Client: How does this nanobody sit on its target, a DUF6894 family protein from Acetobacteraceae?

Target: MPKYFFHVHDGRSPPDHRGTDFPDLLAARVEAARYGGELLQAHAQTFWNDDEWTIEVTNETGLTLFTLIFMATDAPTLQYRAPTPPRP

Starting binder: QVQLQESGGGLVQAGGSLRLSCAASGSIGKILRTGWYRQAPGKLRELVAAIFSSGTTSYADSVKGRFTISRDNAKNTVYLQMNSLKAEDTAVYYCNAEILDSDILYEYWGQGTQVTVSS

Structure prediction before any mutation:
Amino acid sequence: MPKYFFHVHDGRSPPDHRGTDFPDLLAARVEAARYGGELLQAHAQTFWNDDEWTIEVTNETGLTLFTLIFMATDAPTLQYRAPTPPRP
Amino acid sequence: QVQLQESGGGLVQAGGSLRLSCAASGSIGKILRTGWYRQAPGKLRELVAAIFSSGTTSYADSVKGRFTISRDNAKNTVYLQMNSLKAEDTAVYYCNAEILDSDILYEYWGQGTQVTVSS
Repeated sequence: MPKYFFHVHDGRSPPDHRGTDFPDLLAARVEAARYGGELLQAHAQTFWNDDEWTIEVTNETGLTLFTLIFMATDAPTLQYRAPTPPRP
Repeated sequence: QVQLQESGGGLVQAGGSLRLSCAASGSIGKILRTGWYRQAPGKLRELVAAIFSSGTTSYADSVKGRFTISRDNAKNTVYLQMNSLKAEDTAVYYCNAEILDSDILYEYWGQGTQVTVSS
């Protein structure tokens, strides 16, 4: 049964050296989405401090199979870095 | 801090059964993934079974159909039911947990419990 490694790239998580067996890529994709949803929920208060973070899913040799990307972009009117830009 | 305490190991005859428990204690955040690993003398540690917070389970091919991982969220305890035990199942079994606490993902290991299957 293929082994999948869920690597969280958020600047502070260690690589997944454990791995988990799934019957196929679809099962791994579904669980990666569930896993990412829980991480997103936990990071809700800090999410807006970073440009993006990802979950990279690899096989046992380190070959990337797919990546989930979590990012947000503001509309042009909100792209100032101050908390709320002053309005004229 | 989180501590993982395994129990339920021991000596058993081939064909027999054991149930391992792993209890998590301390300041427990959100448990995302819990699993059992085993290491026989002179061999690398290998995954036996895992359970995600979603309830999704995964098993190594060598134990599929014989071992069952389950979880009691109220007790923060994970179990490994091991049936139809074979000599090759002899190993130290370690509990592992991946826990979110204050936006940081931590990994914890138990001390291990010996399982010995006599033929």

Consultant: All structures and binding changes here are computed predictions, not observations. Numbering is sequential along each chain, with no antibody scheme.

In the binder's CDR2, Phe52 nestles among target Phe6, Thr20, Phe22, Glu31 and Tyr35. CDR1's Leu32 lies against a target helix at Tyr35, Glu38 and Leu39. CDR3's Glu98 and Glu107 form salt bridges with target Arg18.

Client: Say we engineer p.Leu32Ala, p.Ala50Leu and p.Ser53Arg into the binder. Gain, loss, or no real change in binding?

Consultant: A large predicted loss, with no reliable pose. Alanine may fall short of the helix Leu32 covers, but the bulkier replacements near target Thr20 and Glu38 could also hurt.

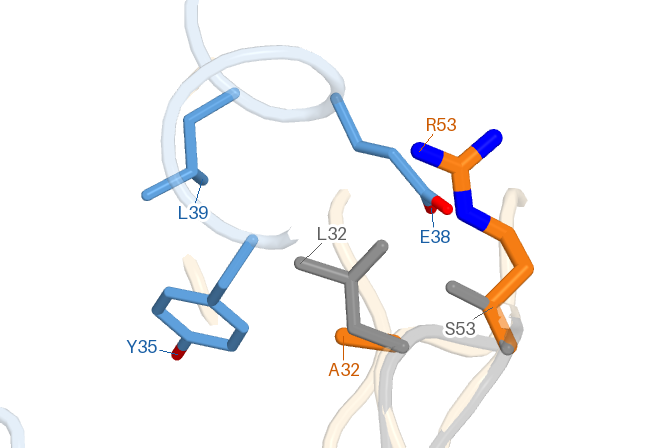
Changes p.Leu32Ala and p.Ser53Arg overlaid on the earlier pose near target Tyr35, Glu38 and Leu39, with old side chains gray, new ones orange and target residues blue. Each close-up shows one of several predicted models, with close polar atoms joined by dashes; the text counts only contacts that most of the models share.

Client: Classify p.Leu32Ile with p.Thr56Ser: enhancing, neutral, or detrimental?

Consultant: Strongly detrimental to predicted affinity, and the placement is uncertain. Isoleucine branches nearer the backbone and may fit the helix poorly. Thr56 hydrogen-bonds to target Glu31 and Arg34, and losing its methyl could loosen that patch.

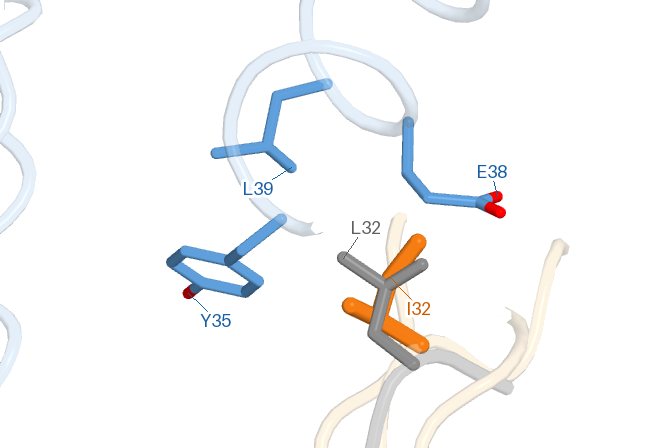
Change p.Leu32Ile beside target Tyr35, Glu38 and Leu39.

Client: True or false: p.Ser54Gly with p.Asp103Asn weakens binding.

Consultant: True, it is predicted to weaken. Glycine lacks the hydroxyl Ser54 offers target Glu31, and asparagine removes a charge near target Arg12 and His43. Without a dependable pose, either explanation is tentative.

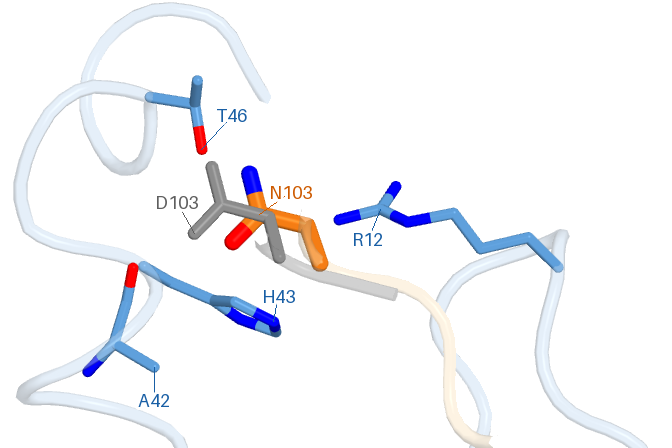
Change p.Asp103Asn near target Arg12, His43 and Thr46.

Client: Suppose we introduce p.Phe52Ile and p.Ser53Gly. Gain, loss, or no real change?

Consultant: A large predicted loss, with no settled pose. Removing the broadly packed Phe52 ring is a plausible cause, though Ser53's hydrogen bond to target Glu38 is also at stake.

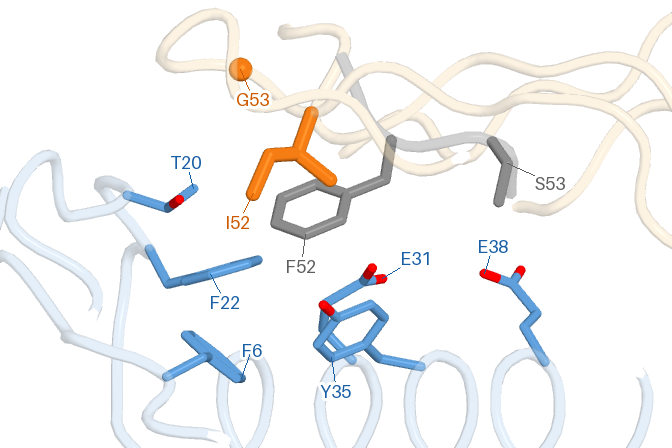
Changes p.Phe52Ile and p.Ser53Gly near target Phe6, Phe22, Tyr35 and Glu38.

Client: Is p.Leu32Met with p.Ser53Lys enhancing, neutral, or detrimental?

Consultant: Enhancing, by prediction, so this becomes the working design that the next trial builds on. Met32 keeps leucine's helix contacts, Lys53 trades a hydrogen bond for packing against target Glu38, and binder Lys30 gains a hydrogen bond to that glutamate's backbone. Methionine's flexibility or the added positive charge may help.

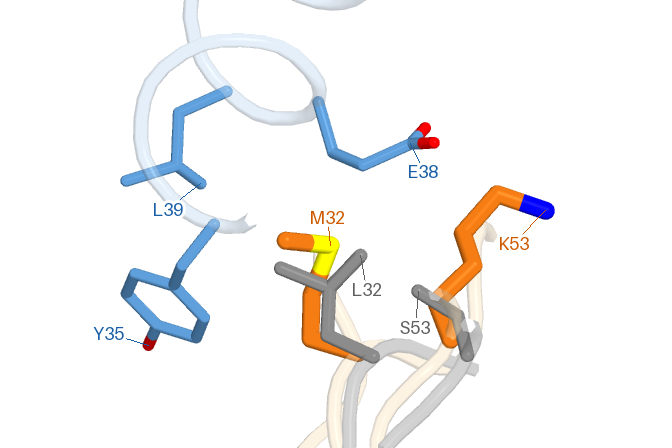
Changes p.Leu32Met and p.Ser53Lys beside target Tyr35, Glu38 and Leu39.

Client: True or false: p.Ser102Asp with p.Ile104Thr makes a weaker binder.

Consultant: False, predicted binding strengthens, and both are kept. Position 102 makes no lasting target contact either way, and Thr104 rests against target Arg12 as isoleucine does. The contacts leave the gain unexplained, though a polar neighbor may suit arginine.

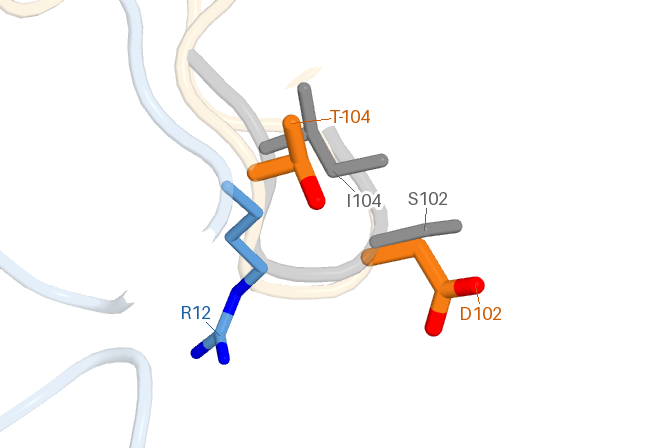
Changes p.Ile104Thr and p.Ser102Asp with target Arg12.

Client: Say we add p.Lys53Arg and p.Ser58Arg. Gain, loss, or neither?

Consultant: A large predicted loss, despite Arg53's new salt bridge to target Glu38. Arg58 spreads along target Thr20 through Pro23 but forfeits serine's hydrogen bond to the target Asp21 backbone. That bond may be worth more than the extra packing.

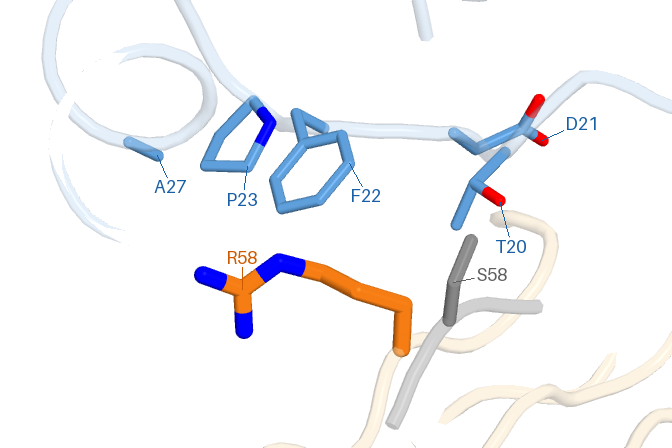
Change p.Ser58Arg beside target Thr20, Asp21, Phe22 and Pro23.

Client: How would you classify p.Ala50Asp?

Consultant: Detrimental to predicted affinity. Alanine has no persistent contact, whereas aspartate forms a salt bridge with target Arg18. However, binder Phe52 loses target Phe22 and binder Thr56 loses its bond to target Arg34, suggesting that the new pairing disturbs its neighbors.

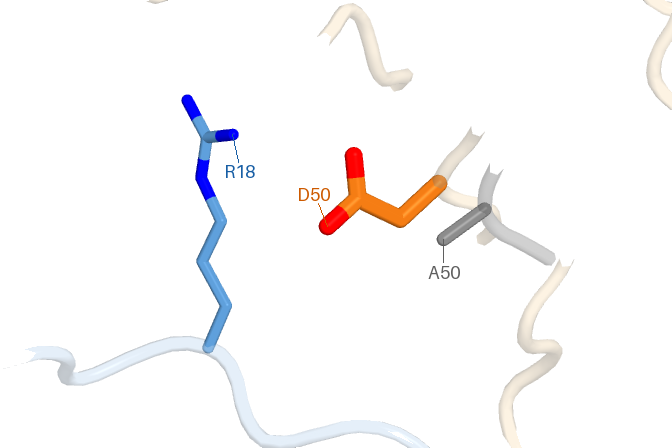
Change p.Ala50Asp beside target Arg18.

Client: True or false: combining p.Asn96Gln, p.Asp103Val and p.Glu107Thr weakens binding.

Consultant: True, it is predicted to be much weaker, with no reliable placement. Threonine cannot replace Glu107's salt bridge to target Arg18, which Asn96 also grazes. Valine has no polar side chain to offer Asp103's partners, target His43 and Thr46. Any of the changes could contribute.

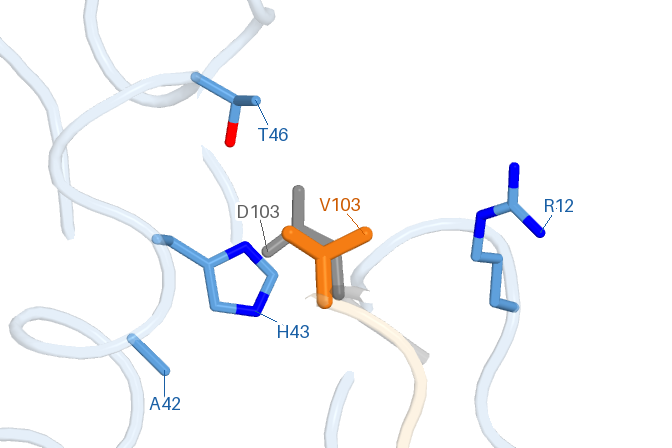
Change p.Asp103Val near target Arg12, His43 and Thr46.

Client: Say we engineer in p.Met32Asn and p.Glu98Phe. Gain, loss, or no real change?

Consultant: A large predicted loss, and the pose is unresolved. Asparagine puts a short polar group where methionine covers the helix. Phenylalanine cannot supply Glu98's salt bridge to target Arg18 or hydrogen bond to target Tyr35. Both are plausible costs.

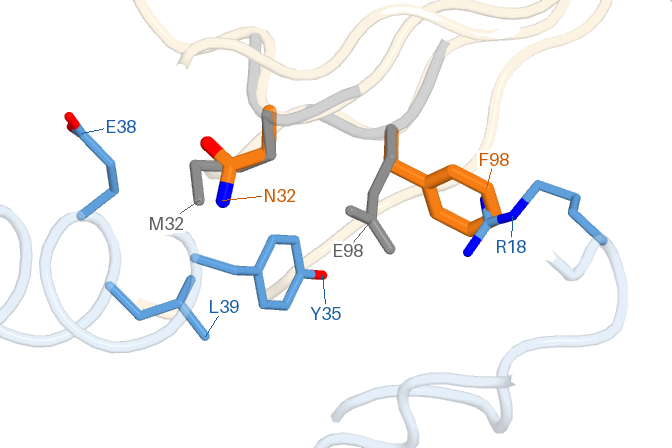
Changes p.Met32Asn and p.Glu98Phe overlaid on the earlier pose near target Arg18, Tyr35, Glu38 and Leu39.

Client: Classify p.Lys30Val with p.Asp103Trp: enhancing, neutral, or detrimental?

Consultant: Neutral in the model, so neither is kept. Val30 gives up lysine's salt bridge to target Glu38, but binder Lys53 picks one up. Trp103 loses aspartate's bonds to target Arg12 and His43 while lying against target His43 and Thr46. These exchanges may cancel.

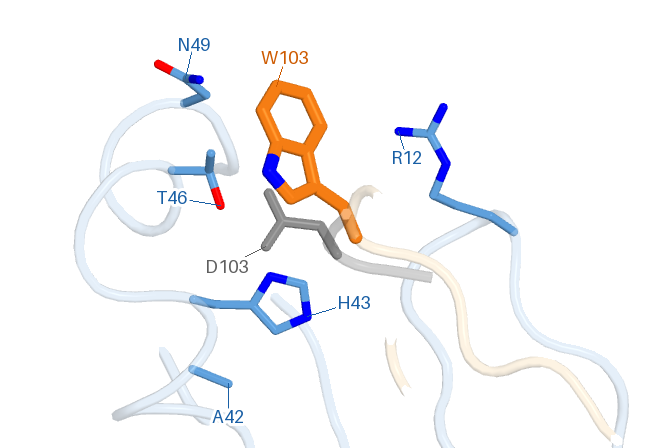
Change p.Asp103Trp near target Arg12, His43 and Thr46.

Client: True or false: p.Arg33Ala with p.Lys53Asn weakens binding.

Consultant: True, predicted binding falls sharply, and no trustworthy pose emerges. Arg33 pairs with target Asp16 and hydrogen-bonds to target Thr20, while Lys53 lies against target Glu38. Removing both positive charges probably suits these acidic sites poorly.

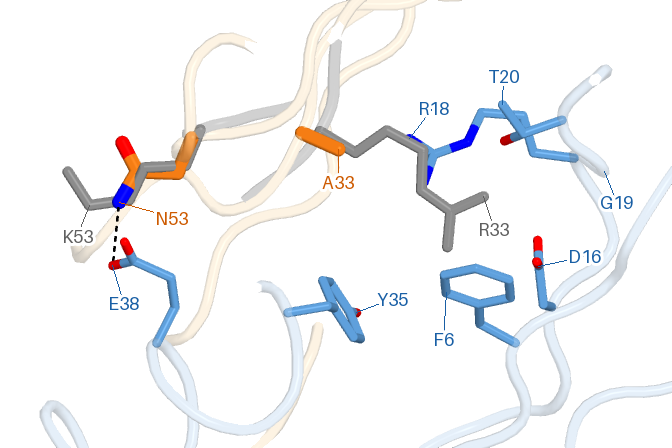
Changes p.Arg33Ala and p.Lys53Asn near target Asp16, Thr20 and Glu38.

Client: Suppose we make p.Phe52Tyr and p.Tyr59Phe. Gain, loss, or neither?

Consultant: A large predicted loss. Tyr52 gains a hydrogen bond to target Thr20 but loses contact with target Phe22, while position 59 only brushes the target either way. The added hydroxyl may unseat the ring, though this trial does not isolate it.

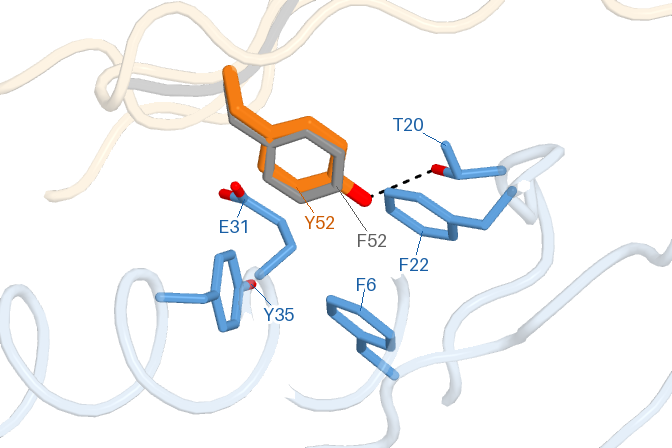
Change p.Phe52Tyr among target Phe6, Thr20, Phe22 and Tyr35.

Client: Is p.Ser54Asp with p.Glu107Asp enhancing, neutral, or detrimental?

Consultant: Strongly detrimental, by prediction, with the docking left uncertain. Asp54 would put a negative charge beside serine's partner, target Glu31. Asp107 keeps glutamate's charge but may be too short to reach target Arg18.

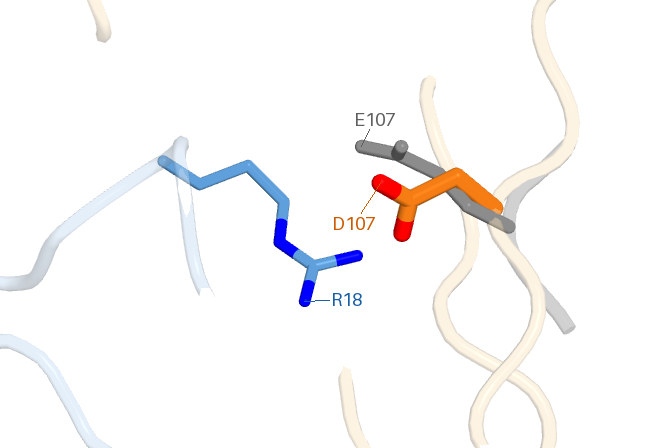
Change p.Glu107Asp overlaid on the earlier pose near target Arg18.

Client: True or false: combining p.Ala50Asp, p.Leu100Thr and p.Asp103Gly weakens binding.

Consultant: False, it is predicted to strengthen, and all three join the working design. Asp50 now skims target Gly19 and Thr20. Thr100 largely withdraws from leucine's partners, target Leu39 and His43, and Gly103 replaces aspartate's contacts with a backbone bond to that histidine. Binder Lys30 gains a bond to target Gln41.

Since p.Ala50Asp alone is unfavorable, context matters. Perhaps the smaller CDR3 side chains let the binder settle differently.

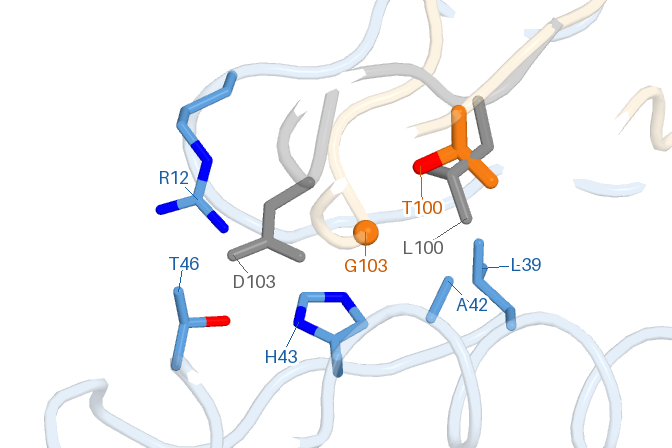
Changes p.Asp103Gly and p.Leu100Thr near target Arg12, Leu39 and His43.

Client: Say we introduce p.Thr34Gln, p.Phe52Met and p.Leu105Ala. Gain, loss, or no real change?

Consultant: A large predicted loss. Met52 misses target Phe22, and Ala105 loses leucine's packing against target Val8, Ser13 and Leu39, plus a backbone hydrogen bond. Position 34 has no stable contact either way, so reduced packing is the likelier cause.

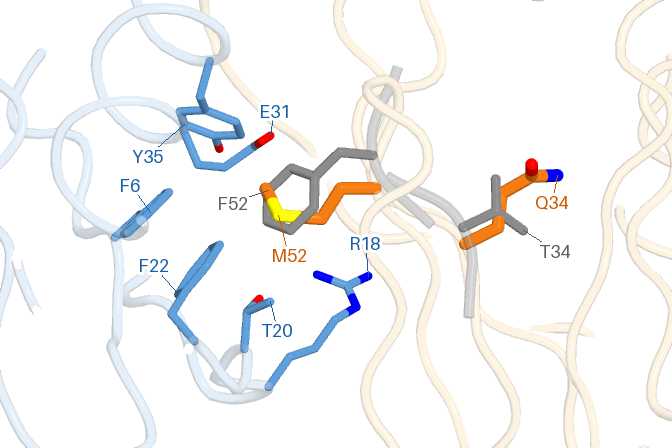
Changes p.Phe52Met and p.Thr34Gln with target Phe6, Arg18, Phe22 and Tyr35.

Client: How would you classify p.Ser58Gly with p.Thr104Ile?

Consultant: Strongly detrimental to predicted affinity. Gly58 loses the hydrogen bond to the target Asp21 backbone, Ile104 loses the one to target Arg12, and binder Leu105 lets go of target Ser13. The two small hydroxyl side chains may help position their loops.

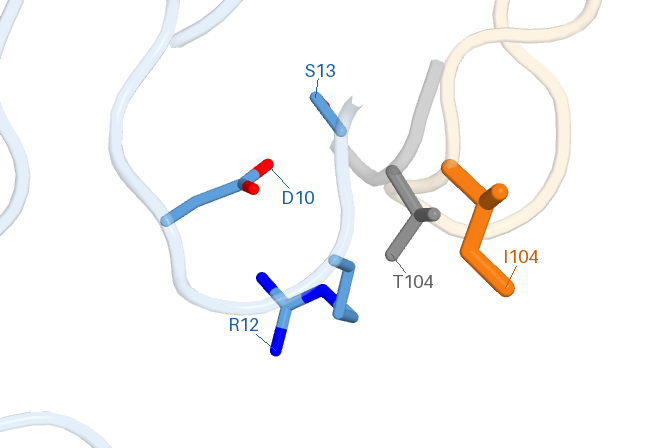
Change p.Thr104Ile near target Asp10, Arg12 and Ser13.

Client: True or false: p.Lys30Arg makes a weaker binder.

Consultant: False, the model predicts a stronger one, and the change is kept. Arg30 retains the salt bridge to target Glu38 and lies against target Gln41, without lysine's hydrogen bonds to either. Its broader charged group may fit the helix better, but the contacts do not clearly explain the gain.

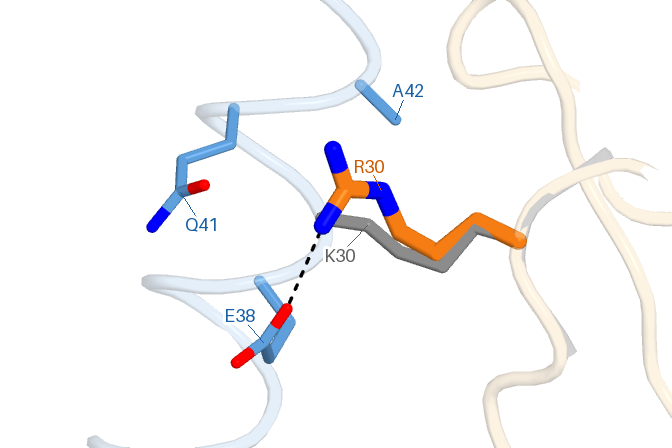
Change p.Lys30Arg beside target Glu38, Gln41 and Ala42.

Client: Say we add p.Phe52Ile and p.Thr100Val. Gain, loss, or neither?

Consultant: A large predicted loss, without a dependable pose. Thr100 only grazes target Leu39 and Ala42, so suspicion falls mainly on removing the Phe52 ring, although the changes are not separated.

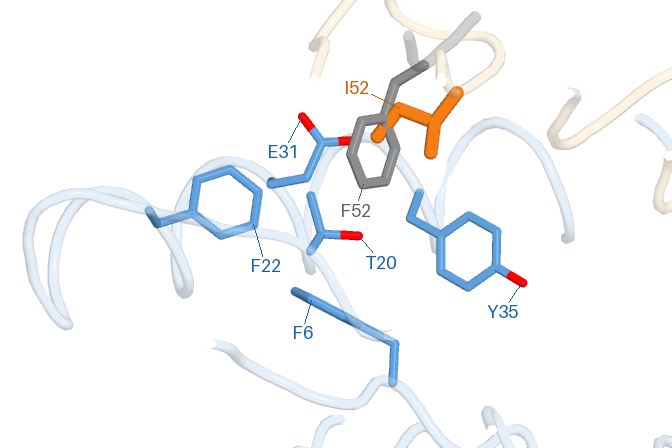
Change p.Phe52Ile among target Phe6, Thr20, Phe22 and Tyr35.

Client: Which design comes out best overall?

Consultant: The one carrying p.Lys30Arg, p.Leu32Met, p.Ala50Asp, p.Ser53Lys, p.Leu100Thr, p.Ser102Asp, p.Asp103Gly and p.Ile104Thr. It is predicted to bind far better than the start, with a confidently modelled interface.

Final binder: QVQLQESGGGLVQAGGSLRLSCAASGSIGRIMRTGWYRQAPGKLRELVADIFKSGTTSYADSVKGRFTISRDNAKNTVYLQMNSLKAEDTAVYYCNAEITDDGTLYEYWGQGTQVTVSS

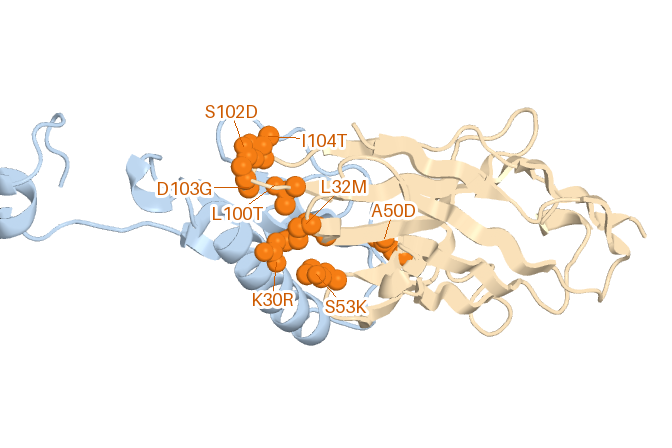
The whole final complex, with the target pale blue, the binder pale orange and side chains that differ from the start as orange spheres.

Client: So what does this target want from a binder?

Consultant: The predictions favor nonpolar packing: binder Phe52 against target Phe6, Phe22 and Tyr35, binder Met32 along the helix, and binder Leu105 against target Val8 and Leu39.

Around that, they favor complementary charges: binder Arg30 and Lys53 by target Glu38, and binder Arg33 by target Asp16. Binder Asp50 ends up paired with target Arg18, but is favored only alongside the smaller Thr100 and Gly103. Small hydroxyl residues suit binder positions 54, 56, 58 and 104, bonding to target Glu31, Arg34, the Asp21 backbone and Arg12, while binder Glu98 bonds to target Tyr35.

Most changes come in groups, so individual blame is uncertain. Still, the predictions argue against replacing binder Phe52, putting alanine, isoleucine or asparagine at position 32, stripping those hydroxyls, or placing an acid beside target Glu31. A new salt bridge alone does not guarantee a predicted gain, so check which existing contacts it displaces.